User: A site on this Actinomycetes nucleotidyltransferase mixes greasy side chains, exposed backbone and positive charges. How can a nanobody satisfy all three?

Target: MFQELLSLELPTADFVIAGSGPMLAHGIKPEIGDLDIVARGAAWKKAISLGEPVPAPLGYVEHVLFFSGNVEVLNGWFAYSVDELIEEADVFSGLNFSPLKRVLEWKTQLARKKDRADIEAIHRYLRTRT

Starting nanobody: QVQLQESGGGLVQPGGSLRLSCAASGSISDFPLLGWYRQPPGKQREWVATIMRRGKTNYADSVKGRFAISRDNAKNTVYLQMNDLKPEDTAVYYCNAADDSGQSWGQGTQVTVSS

Model: It must cover the greasy groups while replacing the hydrogen bonds that polar groups make with water. The structures and outcomes here are a model's predictions, plausible but never measured. Numbering runs sequentially along each chain, without an antibody scheme.

User: Consider arginine 53 to asparagine and threonine 57 to asparagine, in the binder's CDR2 loop. Do they raise, lower or preserve binding?

Model: They raise predicted binding, so this candidate becomes the reference. Arg53 hydrogen-bonded to the backbone of target Leu110. Asn53 instead pairs backbones with Gln109 and rests against Leu110 and Ala111, perhaps seating the loop better. Position 57 grazes target Ala79 either way.

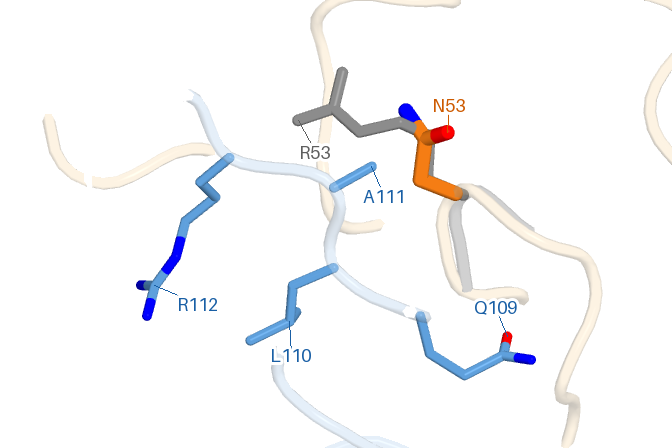
Arginine 53 to asparagine beside target Gln109 to Arg112, with the old side chain gray, the new orange and target residues blue. The close-ups each come from a single predicted structure, whose polar contacts are dashed; a bond that most other predictions lack is treated as absent in the text.

User: What consequence follows from asparagine 58 to phenylalanine in CDR2 and glycine 102 to aspartate in CDR3?

Model: Predicted binding becomes much weaker. Phe58 adds target Phe78 to its Ala79 contact, but binder Met52 loses Ala79 and Tyr80, and binder Tyr37 loses Tyr60. The ring may displace its neighbors. Asp102 finds no steady partner.

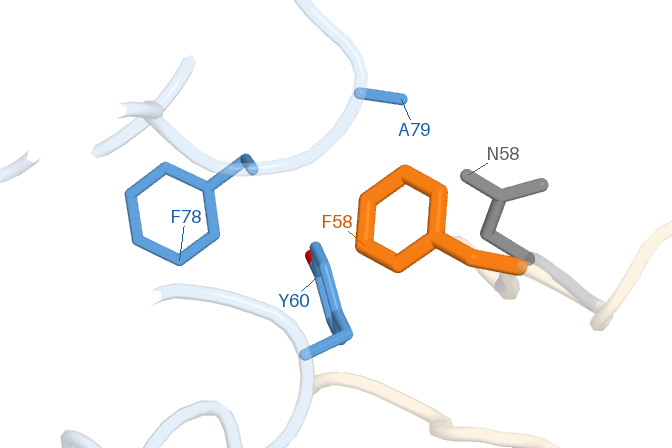
Asparagine 58 to phenylalanine near target Tyr60, Phe78 and Ala79, with the old binder overlaid on the new pose.

User: Tell me plainly whether these help or harm: leucine 33 to serine in CDR1, asparagine 58 to leucine, aspartate 100 to lysine in CDR3, and glycine 102 to aspartate.

Model: They greatly harm predicted binding, leaving no reliable placement. Leu33 covered target Phe78, and Asp100 formed salt bridges with target Arg112 and Lys114. Lost nonpolar cover and charge repulsion are both plausible causes.

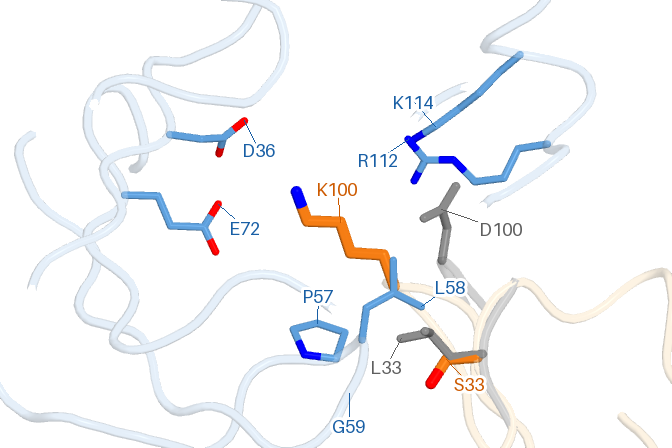
Aspartate 100 to lysine and leucine 33 to serine, overlaid on the earlier pose near target Leu58, Arg112 and Lys114.

User: Consider asparagine 57 to isoleucine with glutamine 103 to threonine, in CDR3. Which way does binding move?

Model: Sharply down, in the model. Gln103 hydrogen-bonded to the backbone of target Pro57 and Gly59, which threonine seems too short to reach. Ile57 still only brushes target Ala79.

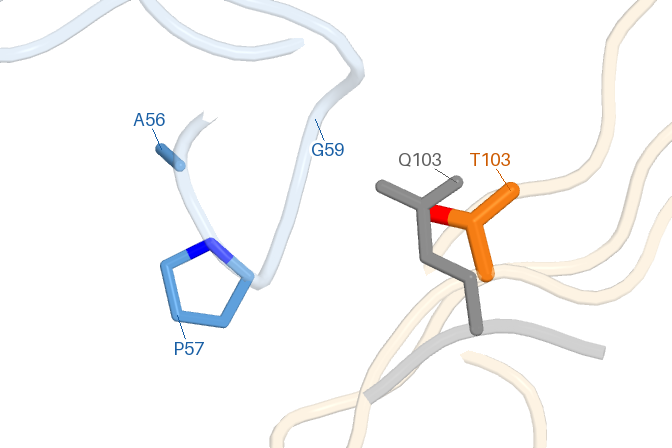
Glutamine 103 to threonine near target Ala56, Pro57 and Gly59.

User: What follows from arginine 54 to isoleucine, glycine 55 to alanine and asparagine 57 to aspartate in CDR2, plus aspartate 99 to proline in CDR3?

Model: Binding is expected to be far weaker, with no dependable pose. Arg54 and Gly55 both hydrogen-bonded to target Gln109 through their backbones. That turn may need glycine's flexibility, though proline could also distort CDR3.

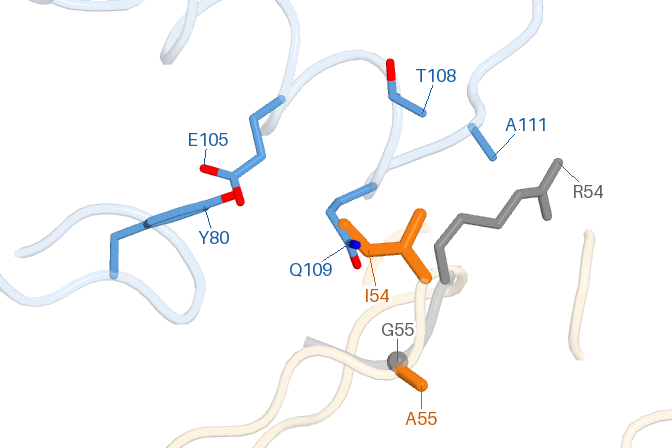
Arginine 54 to isoleucine and glycine 55 to alanine, overlaid on the earlier pose near target Thr108, Gln109 and Ala111.

User: Do glycine 55 to aspartate, asparagine 58 to serine, alanine 98 to asparagine in CDR3, and aspartate 99 to serine help or harm?

Model: They harm predicted binding badly. Asp55 loses glycine's bond to target Gln109, and binder Gln103 loses its bond to target Pro57. Ser58 keeps target Ala79, and Asn98 settles against target Leu58, apparently without compensating.

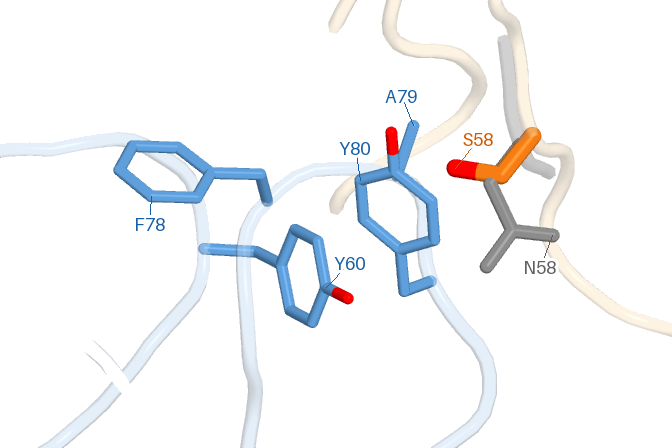
Asparagine 58 to serine near target Tyr60, Phe78, Ala79 and Tyr80.

User: Consider methionine 52 to aspartate in CDR2, with glycine 55 to tyrosine. Is binding raised, lowered or preserved?

Model: The prediction drops steeply, and the pose becomes uncertain. Met52 nestled among target Phe78, Ala79, Tyr80, Trp106, Gln109 and Leu110. Burying a charge there should be costly, and Tyr55 may also strain the turn.

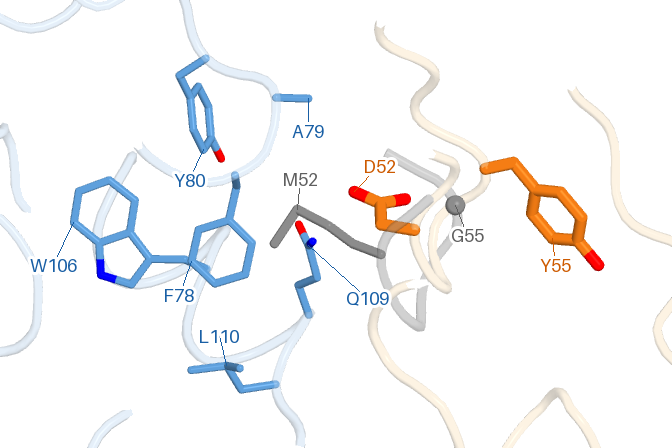
Methionine 52 to aspartate and glycine 55 to tyrosine near target Phe78, Tyr80, Trp106 and Gln109.

User: What comes of methionine 52 to glutamine, asparagine 58 to alanine, aspartate 99 to serine and glycine 102 to lysine?

Model: Much weaker modelled binding, without a credible placement. Glutamine is roughly methionine's size, but its amide probably suits that greasy patch poorly. The accompanying mutations prevent assigning blame.

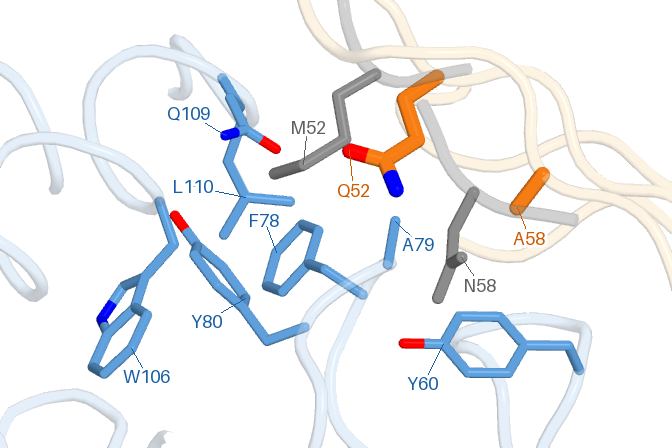
Methionine 52 to glutamine and asparagine 58 to alanine near target Tyr60, Phe78, Tyr80 and Trp106.

User: Plainly, does asparagine 53 to phenylalanine with glycine 102 to serine help or harm?

Model: It harms heavily, by prediction, and no trustworthy pose emerges. Asn53 lay against target Leu110 and Ala111, where a rigid ring may fit badly. Gly102 only skimmed target Pro57, but could matter for loop shape.

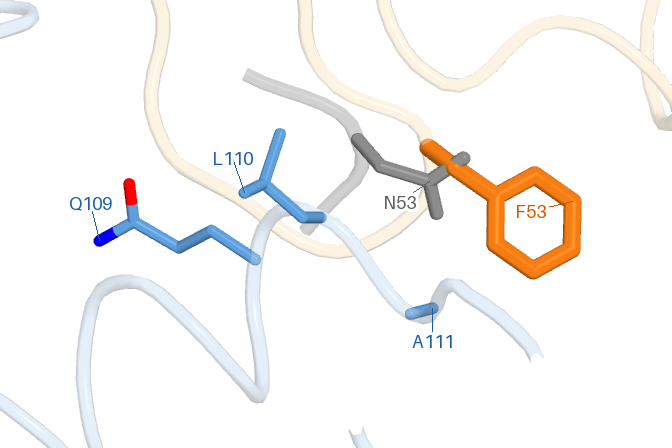
Asparagine 53 to phenylalanine beside target Gln109, Leu110 and Ala111.

User: Consider glycine 55 to alanine, alanine 98 to isoleucine, aspartate 99 to glycine and aspartate 100 to serine. Where does binding go?

Model: Far lower in the model, with the placement unresolved. Serine cannot replace Asp100's salt bridges to target Arg112 and Lys114, and Ile98 may crowd target Leu58.

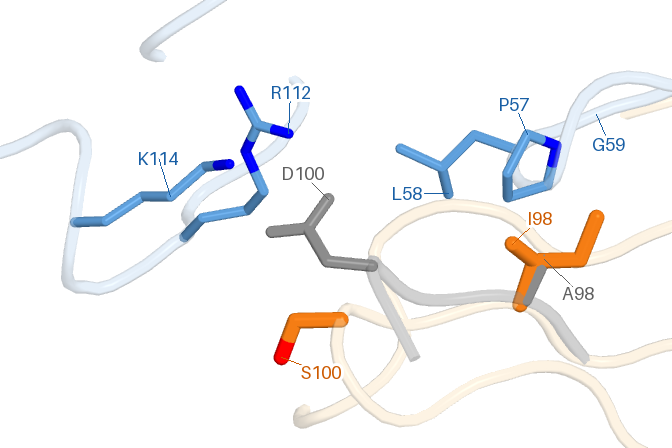
Alanine 98 to isoleucine and aspartate 100 to serine, overlaid on the earlier pose near target Leu58, Arg112 and Lys114.

User: What consequence follows from leucine 34 to alanine in CDR1, arginine 54 to leucine, asparagine 58 to lysine and serine 101 to tyrosine in CDR3?

Model: Predicted binding becomes stronger, and this candidate is now the reference. Leu54 keeps arginine's contacts with target Gln109 and Ala111 and adds Thr108. Lys58 keeps target Ala79 while reaching hydrogen bonds to Tyr60 and the Tyr80 backbone. Binder Asn53 gains a bond to target Leu110's backbone. Ala34 has no steady contact and Tyr101 only grazes target Pro57, so CDR2 is the likelier source of the gain.

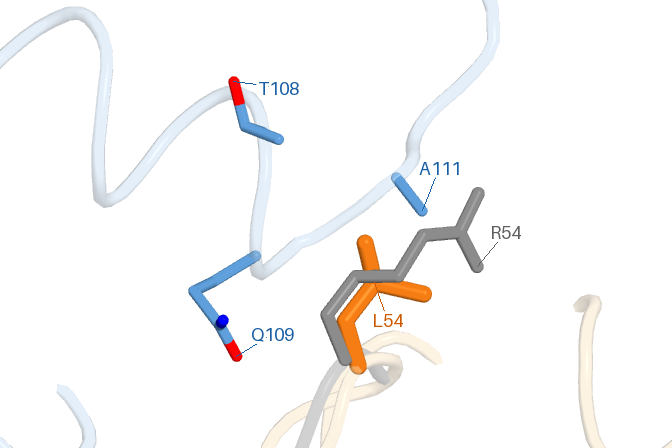
Arginine 54 to leucine beside target Thr108, Gln109 and Ala111.

User: Does methionine 52 to glutamine with glycine 102 to tyrosine help or harm?

Model: It severely harms predicted binding, leaving the pose in doubt. Again an amide replaces the nonpolar contact with target Phe78, Tyr80 and Trp106. The repetition implicates position 52, although Gly102 changes both times too.

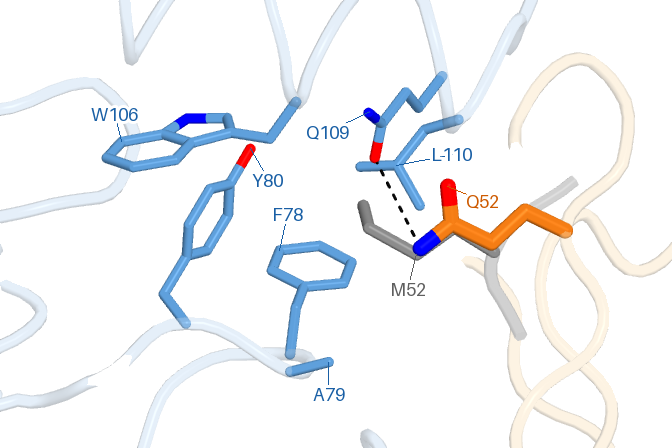
Methionine 52 to glutamine near target Phe78, Tyr80, Trp106 and Leu110.

User: Consider leucine 54 to glutamine, glycine 55 to serine, aspartate 100 to glutamate and glycine 102 to phenylalanine. Is binding raised, lowered or preserved?

Model: Lowered, the model predicts. Gln54 gives up target Thr108 and Ala111, Ser55 loses the Gln109 bond, and binder Met52 loses Trp106. Glu100 keeps the salt bridges, so a loosened CDR2 may be responsible.

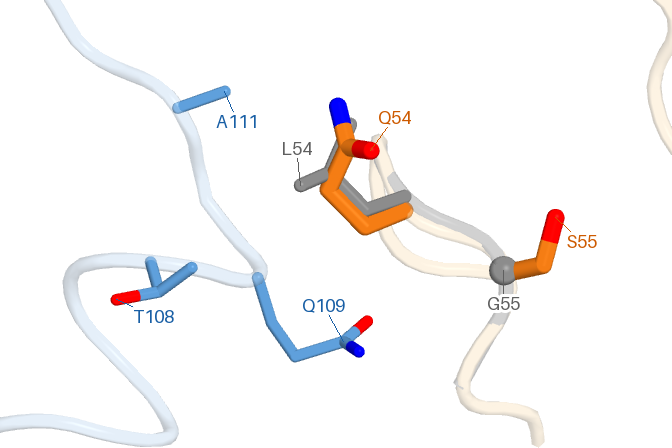
Leucine 54 to glutamine and glycine 55 to serine near target Thr108, Gln109 and Ala111.

User: What follows from asparagine 53 to lysine and glutamine 103 to arginine?

Model: Expected binding becomes weaker. Lys53 trades a bond to target Leu110's backbone for one to Ala111's, while binder Leu54 loses Ala111. Arg103 holds target Gly59 but releases Ala56. Added positive charge may also suit this basic site poorly.

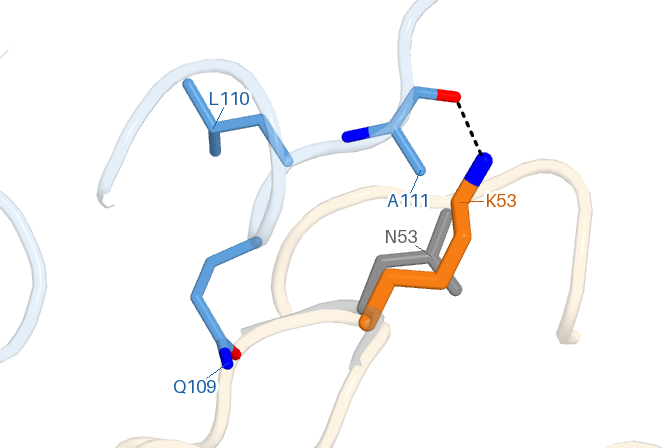
Asparagine 53 to lysine beside target Gln109, Leu110 and Ala111.

User: Tell me whether threonine 50 to leucine in CDR2, glycine 55 to leucine, aspartate 100 to glutamate and glycine 102 to proline help or harm.

Model: They do great harm to modelled binding, and no convincing pose results. Thr50 sat against target Tyr60, where leucine may be too bulky. Replacing the glycines could also reshape both loops.

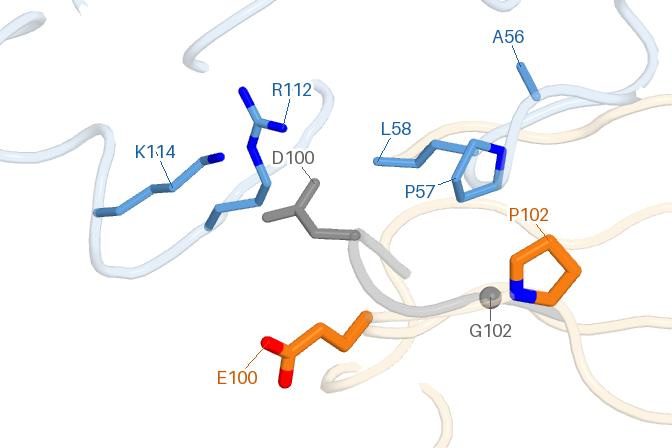
Aspartate 100 to glutamate and glycine 102 to proline, overlaid on the earlier pose near target Pro57, Arg112 and Lys114.

User: Consider asparagine 53 to threonine with lysine 58 to valine. What happens to binding?

Model: It falls greatly in the prediction. Val58 touches target Tyr60 and Ala79 but cannot make lysine's hydrogen bonds, a likely cost. Thr53 keeps its hydrogen bonds but rests less on target Leu110, and binder Gly55 loses its Gln109 bond.

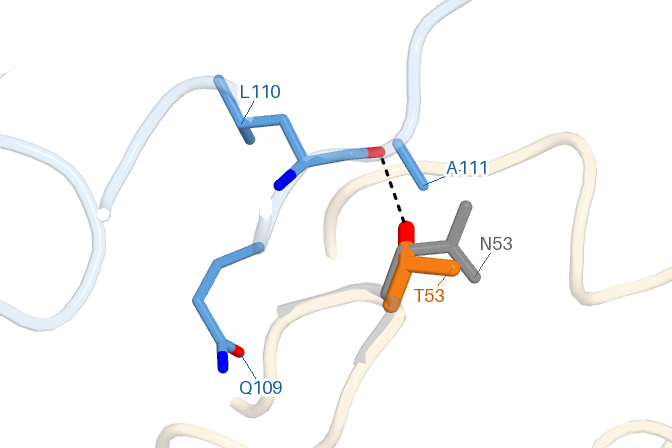
Asparagine 53 to threonine beside target Gln109, Leu110 and Ala111.

User: Which design comes out best overall?

Model: The one carrying Ala34, Asn53, Leu54, Asn57, Lys58 and Tyr101. It has a confidently modelled interface and is predicted to bind far better than the start.

Final nanobody: QVQLQESGGGLVQPGGSLRLSCAASGSISDFPLAGWYRQPPGKQREWVATIMNLGKNKYADSVKGRFAISRDNAKNTVYLQMNDLKPEDTAVYYCNAADDYGQSWGQGTQVTVSS

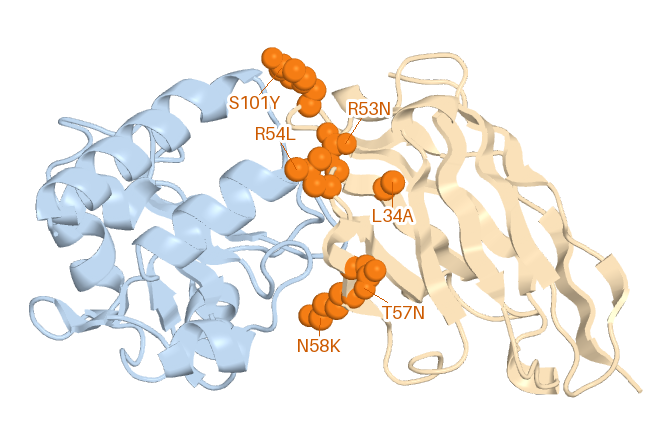
The final complex, with the target pale blue, the binder pale orange and side chains differing from the start as orange spheres.

User: What does this target want from a binder?

Model: The predictions favor nonpolar cover from binder Met52 over target Phe78, Tyr80 and Trp106, and from Leu33 over target Leu58 and Phe78. Binder Tyr37, Trp47 and Thr50 surround target Tyr60. Against target Thr108 to Ala111, they favor a compact Asn53, a greasy Leu54 and a flexible Gly55, with backbone hydrogen bonds to Gln109. Binder Lys58 and Gln103 supply long hydrogen-bonding side chains, and an acid at 100 meets target Arg112 and Lys114.

They disfavor polar residues at 52, a ring at 53, nonpolar residues at 58, shortening 103, removing the charge at 100, and replacing Gly55 or Gly102. Since every candidate combines mutations, each preference remains an inference.